Mutating an antibody Fv against a DUF6794 protein

The target was a DUF6794 domain-containing protein from Pseudomonadota, with this sequence: MKKTLLLALIISTAASAQDEQNLGPDKWPTTVEATVADILASLSAEDKEMLRKNKKDELIMYHHGWGTGIRNYYGLWRGNEKLIESACGKGCHPDEASMVIIKAVWSSLQHEG

The site was mostly helical, and the binder facing it was an antibody Fv that began as: VH: QVQLVQSGAEVKKPGASVKVSCKASGYTFTDRLMHWVRQAPGQGLEYMGWIVPGSGKTNYAQKFQGRVTMTRDTSISTVYMEVRRLRSDDTAVYYCATDKYEDLVWGQGTLVTVSS VL: DIVMTQSPSSLSASVGDRVTITCRASQNINSALHWYQHEPGKAPKLLIYAANRLQGGVTSRFSGSGSGTDFTLTISTLQPEDFATYYCLQVASLIFTFGGGTKVDIK

Predicted complex (target, then binder):
């Protein structure tokens, strides 16, 4: 059975435990680096290890579950244009921005090891 | 203009195998998952699994473990889905689909009929 | 795999009726649930994503609610074009799961 713990934890925290509409622009991180730091602070050691073991070209599997959580929690659909621009330039789609963030978290975990 | 074009309808006997192709265009093939979904006549949508086109990594719904194999050929941006040991209840329209934002872009469907 | 139990399996309704369809997940999926409309011969159409977010281009007669395990799709005022089959789809786990579908027929 494939582990879904990372997706469940991230989705639970990002999608159901917070009223994303109450978080304003001044509470969202506005750079990839700040967003990665925020995510790393919330990941368990087990989640980090599970994520660390993936290959880079496999990370697209997180697009819907974890990626959806990232897009919603960090306001990518609600006007966090600074974060979108930080991730992949002006006018970049939230899906692309969230995948840049996921890849950056993964990359950060490679350097810890 | 993401587009998925599937191979044509097939008629098979019980016990045979079928391999459906899905050719992608309009996006970078390795950037998105390819999903497979089927619908038997008069039945609901049934999720079968996915493939990561870049690595070939697959994941199958429990019902299909051991009978379904998904592969790809990145040189022609094509995914294949094979069902082995076909039964009459495998008669269905089989769809490939890829991610577009929160939605899916669907292929046109491939009818596979399993009859004696 | 996460089991999605959708109810009812079918219903008959008149134009103007308020229609409510439910899905229950076998485990907590937070808000990782989408609602699709499906007409035979067409691709499924996304109506609601992430439990309650209206997809662009979809009429506001459709709304979604719920989180965790219990989810509801509501059609506030049924129109002739709404007679179709509706599916929930959980996207929380790596393997997605559709609900069994709800066929909405004209009364």
């Amino acid at each position: 059975m494939k582990k879904t713990l990372l997706l469940a934890l991230i989705i639970s925290t990002a999608a159901s435990a917070q009223d994303e509409q109450n978080l304003g622009p001044d509470k969202w991180p506005t750079t990839v680096e700040a967003t990665v730091a925020d995510i790393l602070a919330s990941l368990s050691a087990e989640d980090k290890e599970m994520l660390r073991k993936n290959k880079k070209d496999e990370l697209i599997m997180y697009h819907h579950g974890w990626g959806t959580g990232i897009r919603n929690y960090y306001g990518l659909w609600r006007g966090n244009e600074k974060l979108i621009e930080s991730a992949c330039g002006k006018g970049c789609h939230p899906d692309e921005a969230s995948m840049v963030i996921i890849k950056a978290v993964w990359s950060s975990l490679q350097h810890e090891g | 203009q993401v587009q998925l074009v599937q191979s044509g309808a097939e008629v098979k006997k019980p016990g045979a195998s079928v391999k459906v192709s899905c050719k992608a265009s309009g996006y970078t093939f390795t950037d998105r998952l390819m999903h497979w979904v089927r619908q038997a006549p008069g039945q609901g949508l049934e999720y079968m699994g996915w493939i990561v086109p870049g690595s070939g990594k697959t994941n199958y719904a429990q019902k299909f473990q051991g009978r379904v194999t998904m592969t790809r050929d990145t040189s022609i941006s094509t995914v294949y889905m094979e069902v082995r040991r076909l039964r009459s209840d495998d008669t269905a329209v089989y769809y490939c689909a890829t991610d577009k934002y929160e939605d899916l872009v669907w292929g046109q469907g491939t009818l596979v009929t399993v009859s004696s | 795999d996460i089991v999605m139990t959708q109810s009812p399996s079918s219903l008959s309704a008149s134009v103007g009726d308020r229609v409510t369809i439910t899905c229950r997940a076998s485990q907590n999926i937070n808000s990782a649930l989408h609602w699709y409309q499906h007409e035979p011969g067409k691709a499924p159409k996304l109506l609601i994503y992430a439990a309650n977010r209206l997809q662009g281009g979809v009429t506001s007669r459709f709304s979604g609610s719920g989180s965790g395990t219990d989810f509801t799709l509501t059609i506030s005022t049924l129109q002739p074009e709404d007679f179709a089959t509706y599916y929930c789809l959980q996207v929380a786990s790596l393997i997605f799961t559709f609900g069994g579908g709800t066929k909405v027929d004209i009364k």

All structures and binding effects here were computed, and experiments would be needed to confirm them. Binder residues carry H: or L: for the heavy or light chain, and target residues have no prefix. Numbering is sequential along each chain and follows no antibody scheme.

The site took in the target's N-terminal helix, a stretch from Asp57 to Asn72, and a patch around His93 and Asp95. At the start, H:Leu33, H:Trp50, H:Val52 and L:Leu94 covered Ile60 and Met61, while H:Lys57 formed a salt bridge with Glu58. His64 was hydrogen-bonded to H:Asp99 and lay against L:Val91 and L:Phe96. In CDR-H3, H:Tyr101 rested on His93 and Asp95, and H:Glu102 paired with Arg71. Each mutant was made from, and compared with, the best design so far, called the template.

The L:I29Y/L:F96R mutant's predicted affinity for the target decreased. L:Ile29 had only grazed Ile11, whereas L:Phe96 in CDR-L3 had lain against His64. The mutant could not be placed reliably, so its contacts were unknown. Trading an aromatic neighbour of the histidine for a positive charge was a plausible cost, but the two mutations were not separated.

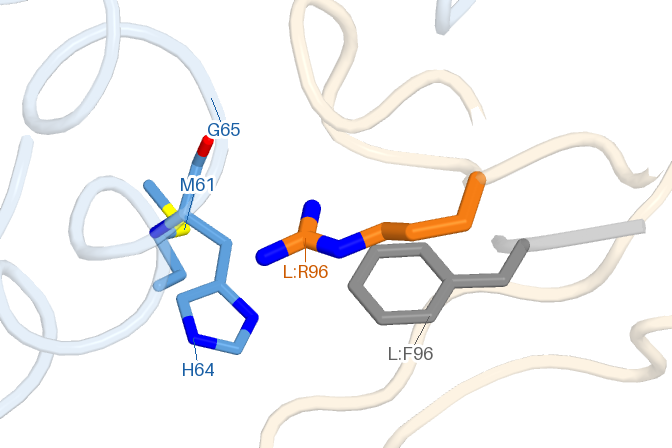
L:F96R beside Met61, His64 and Gly65, with the old side chain in gray, the new one in orange and target residues in blue. In every panel, a dashed line is a polar contact in that particular model; the discussion ignores those that don't recur across predictions.

When H:D31E/H:G54S/L:Y49D was introduced, the computed verdict for binding was improvement. In CDR-H2, H:Gly54 had hardly reached Asp57, but serine lay against it and made a hydrogen bond, as suits a hydroxyl facing a carboxylate. Neighbouring H:Ser55 gained a hydrogen bond to Glu58. Position H:31 brushed Ile60 before and after, and framework position L:49 lost a faint contact with Trp77. The new serine seemed the likeliest contributor, though it was not tested alone. All three mutations entered the template.

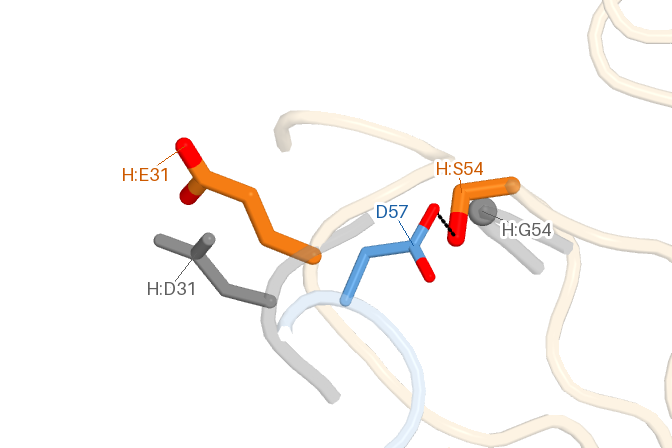
H:G54S and H:D31E, shown with Asp57.

L:A32V/L:A92Y gave a binder predicted to be better than the template. L:Ala32 in CDR-L1 had no consistent partner, and valine reached Thr68. L:Ala92 in CDR-L3 had skimmed Ala8 and Gly65, and tyrosine settled against Ser12. The larger side chains probably filled space left open by the alanines, although the Fv also shifted and H:Glu102 lost a hydrogen bond to Thr68. Both mutations were carried forward.

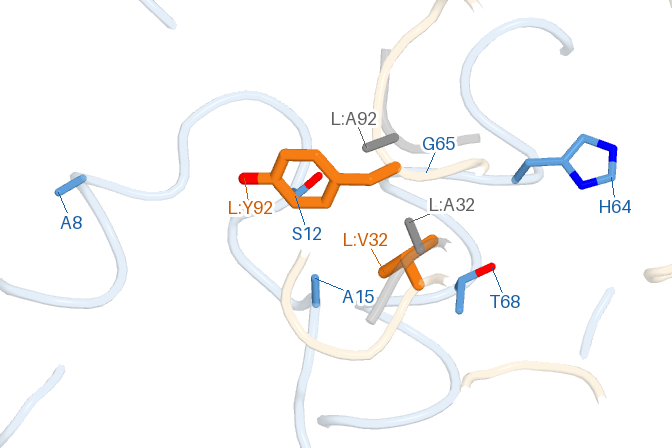
L:A92Y and L:A32V with Ala8, Ser12, Gly65 and Thr68.

The modelled effect of H:K57L/L:V32L was to reduce target engagement. In CDR-H2, H:Lys57 had lain across Glu58 and Met61, and leucine kept only Glu58. L:Leu32 touched Gly65 as well as Thr68. The Fv moved, restoring the bond from H:Glu102 to Thr68 but taking H:Val52 and H:Ser55 off Glu58. Either mutation might have loosened CDR-H2, and neither was kept.

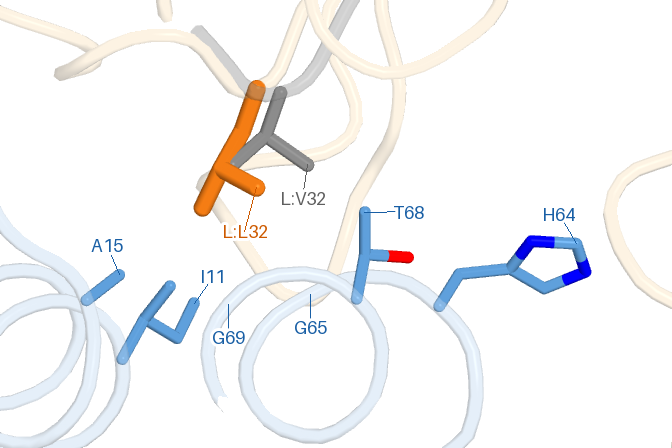
L:V32L with His64, Gly65, Thr68 and Gly69.

The H:D99S/L:N30G mutant's predicted affinity fell sharply. Serine at H:99 in CDR-H3 preserved both the hydrogen bond and the packing with His64, while glycine at L:30 gave up only marginal contacts with Ala15 and Ser16. The repositioned Fv lost a backbone hydrogen bond between H:Glu102 and Asp95 but gained contacts with Asn54, Thr68 and Ala8. These changes did not explain so large a loss.

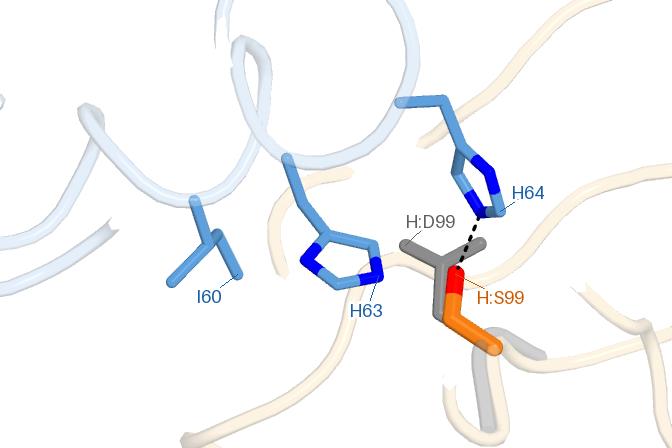
H:D99S with Ile60, His63 and His64.

With H:L33F/H:S55T/L:L94I, the computed verdict was severe impairment. In the template, H:Leu33 had covered Ile60 and Met61, H:Ser55 had bonded to Glu58, and L:Leu94 had sat against Met61 and Tyr62. No trustworthy arrangement emerged for the mutant. Each mutation kept the general chemistry but added bulk or branching near the backbone, suggesting that shape mattered at one or more of these positions.

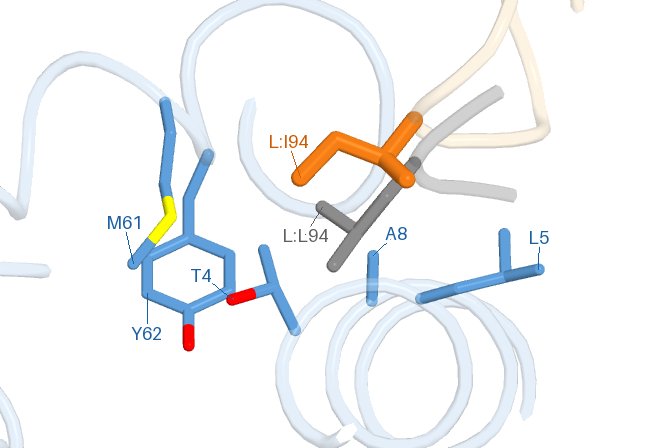
L:L94I with Thr4, Ala8, Met61 and Tyr62.

H:D99S on its own gave a binder expected to be far poorer than the template. Serine still hydrogen-bonded to His64 but this time no longer packed against it. This mutation was therefore sufficient for a large predicted loss without L:N30G. A hydrogen bond alone apparently could not replace aspartate, whose charge or reach may have suited the histidine.

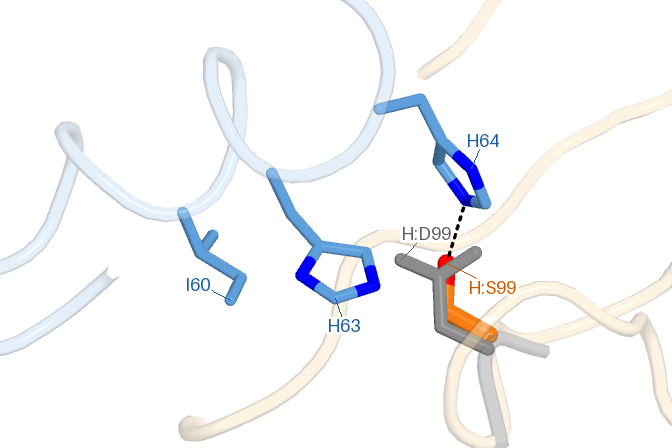
The single mutation H:D99S beside Ile60, His63 and His64.

H:V52I/H:D99E/H:E102K reduced modelled engagement relative to the template. Isoleucine at H:52 lay against Glu58 as valine had. Glutamate at H:99 kept the charge but lost the hydrogen bond to His64, hinting that length mattered too. Lysine at H:102 exchanged the salt bridge with Arg71 for one with Asp95, leaving its positive charge near the arginine. The Fv shifted and lost backbone hydrogen bonds to His63 and Gly65, so no single cause stood out.

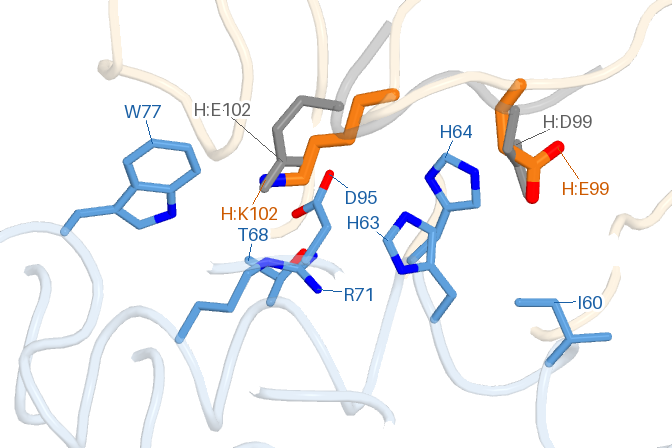
H:E102K and H:D99E with His63, His64, Arg71 and Asp95.

The H:S55D mutant's predicted affinity decreased. Serine had packed against Glu58 and hydrogen-bonded to it, whereas aspartate put a negative charge beside that carboxylate. The adjacent bond from H:Ser54 to Asp57 also disappeared. Repulsion from this acidic edge of the site was the natural reading.

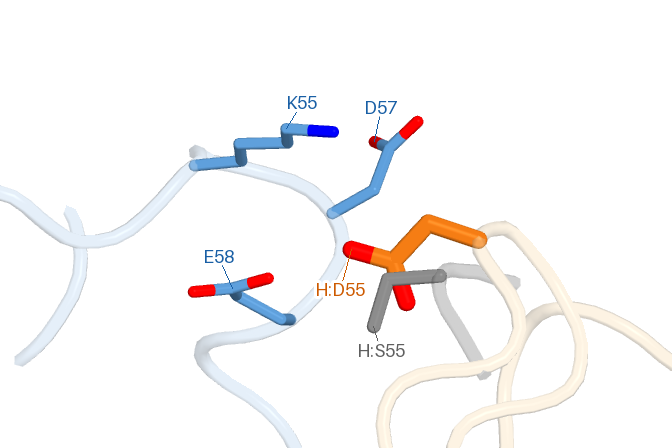
H:S55D with Lys55, Asp57 and Glu58.

Introducing H:V52R/H:S54D/H:Y101S brought a computed verdict of greatly impaired binding. H:Val52 had touched Glu58, and H:Ser54 had bonded to Asp57. H:Tyr101 had spread over His93, Asp95 and Glu96, with a hydrogen bond to Glu96 and a backbone one to His63. The mutant's placement was too uncertain to read contacts from. Removing the broad ring and setting an acid beside Asp57 were both plausible costs, as was the bulk of arginine.

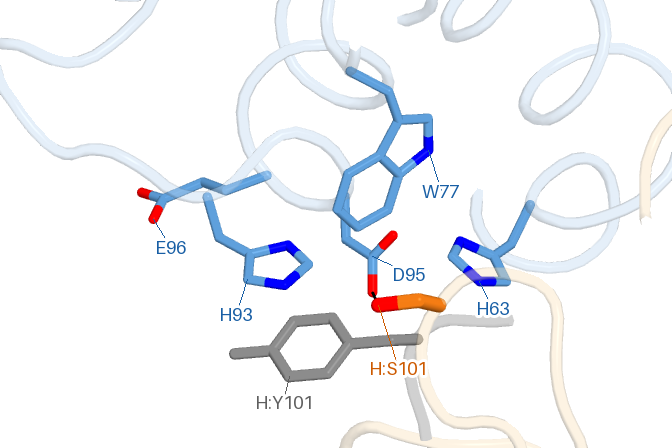
H:Y101S with His63, His93, Asp95 and Glu96.

H:K57R/H:D99N was predicted to make a poorer binder than the template. Arginine retained lysine's packing with Glu58 and Met61, adding a salt bridge to Glu58 and a hydrogen bond to Asn54. Asparagine, although close to aspartate in size, left His64 and rested against His63. The Fv shifted and picked up further contacts, including hydrogen bonds from H:Glu102. Losing the aspartate's hold on His64 may have outweighed all these gains.

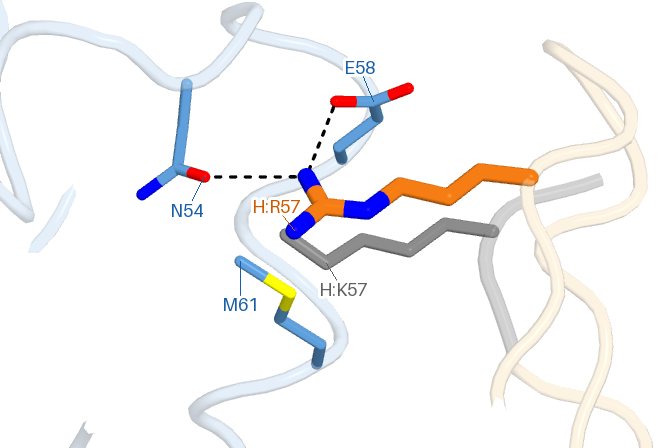
H:K57R with Asn54, Glu58 and Met61.

The modelled effect of H:D99Y/L:Y92S was weaker engagement. Tyrosine at H:99 lay against His63 and His64 without the aspartate's hydrogen bond. Serine at L:92 gave up the packing with Ser12 and only brushed Ile11 and Gly65. As the Fv moved, H:Val52 left Glu58 and H:Tyr101 lost its backbone bond to His63. Either mutation could have contributed.

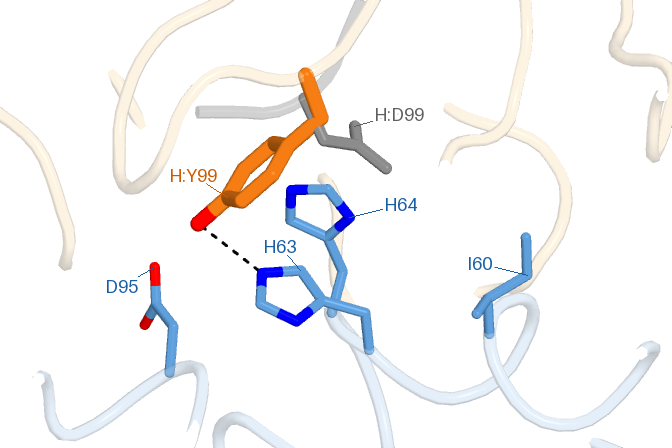
H:D99Y with Ile60, His63, His64 and Asp95.

The H:K57G mutant's predicted affinity dropped steeply. Where lysine had stretched over Glu58 and Met61, glycine scarcely reached Glu58, and L:Leu94 also came away from Tyr62. The lysine had shown no salt bridge in this template, so the packing of its long side chain probably mattered, although glycine may also have made the loop more flexible.

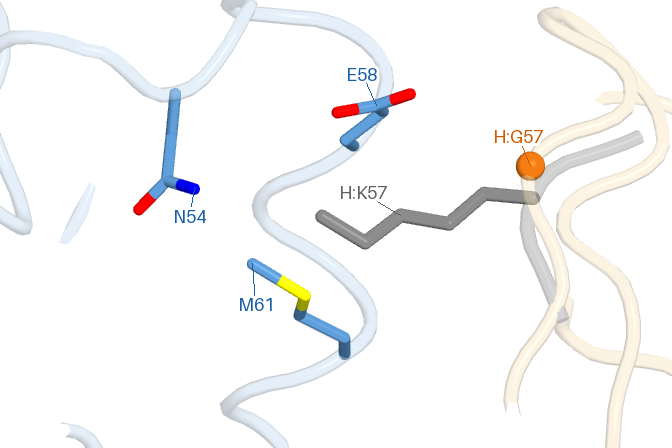
H:K57G with Asn54, Glu58 and Met61.

When H:E102Q was introduced, the computed verdict was improved binding. Glutamate in this CDR-H3 position had formed a salt bridge with Arg71 while sitting close to the like charge of Asp95. With a shift of the Fv, glutamine gave up the bridge, kept the backbone bond to Asp95, and hydrogen-bonded to His63, His64 and Asp95. The neutral amide presumably relieved the repulsion while supplying a donor that glutamate lacked. This mutant became the template.

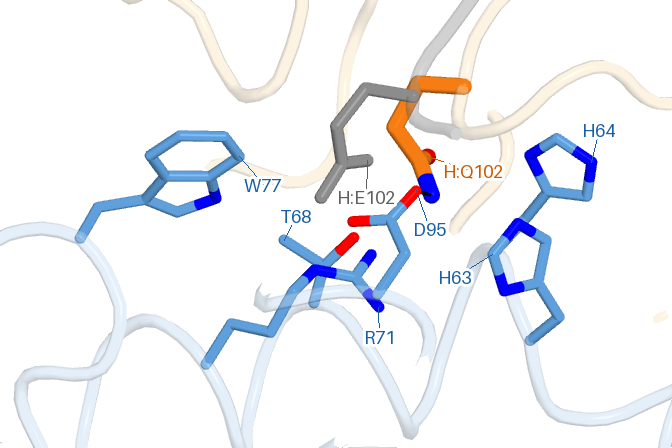
H:E102Q with His63, His64, Arg71 and Asp95.

L:L94Y gave a binder expected to be poorer than that template. Leucine in CDR-L3 had contacted Lys3, Met61 and Tyr62. Tyrosine kept the latter two and added a hydrogen bond to Tyr62, but lost Lys3. Nearby, H:Lys57 gained a salt bridge with Glu58 and came off Met61. The new polar contacts apparently did not repay the lost packing.

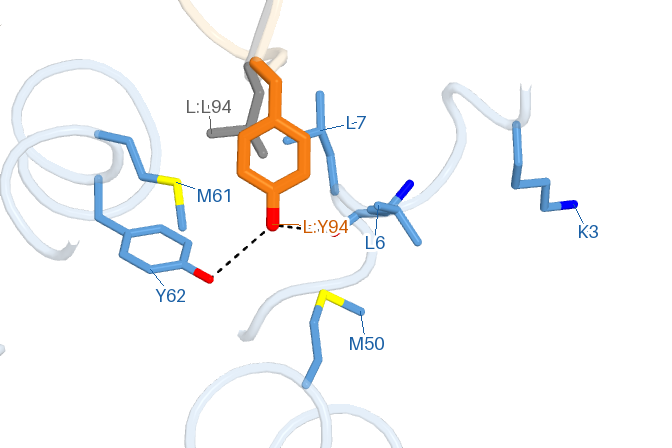
L:L94Y with Lys3, Met61 and Tyr62.

The best design overall carried H:D31E/H:G54S/H:E102Q/L:A32V/L:Y49D/L:A92Y. It was predicted to bind far better than the starting Fv, and its interface was modelled with confidence. Its sequence was: VH: QVQLVQSGAEVKKPGASVKVSCKASGYTFTERLMHWVRQAPGQGLEYMGWIVPSSGKTNYAQKFQGRVTMTRDTSISTVYMEVRRLRSDDTAVYYCATDKYQDLVWGQGTLVTVSS VL: DIVMTQSPSSLSASVGDRVTITCRASQNINSVLHWYQHEPGKAPKLLIDAANRLQGGVTSRFSGSGSGTDFTLTISTLQPEDFATYYCLQVYSLIFTFGGGTKVDIK

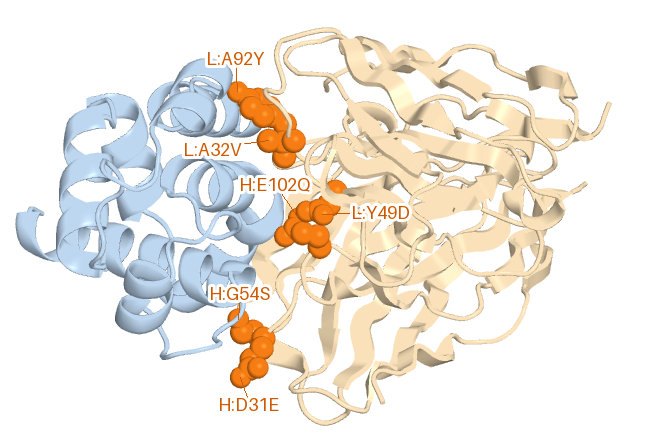
The whole final complex, with the target in pale blue, the binder in pale orange and side chains that differ from the start as orange spheres.

Taken together, the predictions favoured a binder that fitted closely around Met61 and His64. Met61 was covered by H:Leu33, H:Trp50, the long side chain of H:Lys57 and L:Leu94, where leucine was preferred to tyrosine. His64 was held by L:Val91, aromatic L:Phe96 and H:Asp99. Every mutant that replaced this aspartate fared worse, although only serine was tested alone. Around that centre, the models favoured small hydroxyl side chains at H:54 and H:55 facing Asp57 and Glu58, and a neutral amide at H:102 near Asp95. They also supported, through combined mutations only, tyrosine at H:101 over His93 and Glu96, valine at L:32 against Thr68, and tyrosine at L:92 against the N-terminal helix. They argued against placing acids beside the target's carboxylates, stripping the side chain from H:57, or giving up packing around Met61 for an extra hydrogen bond or salt bridge.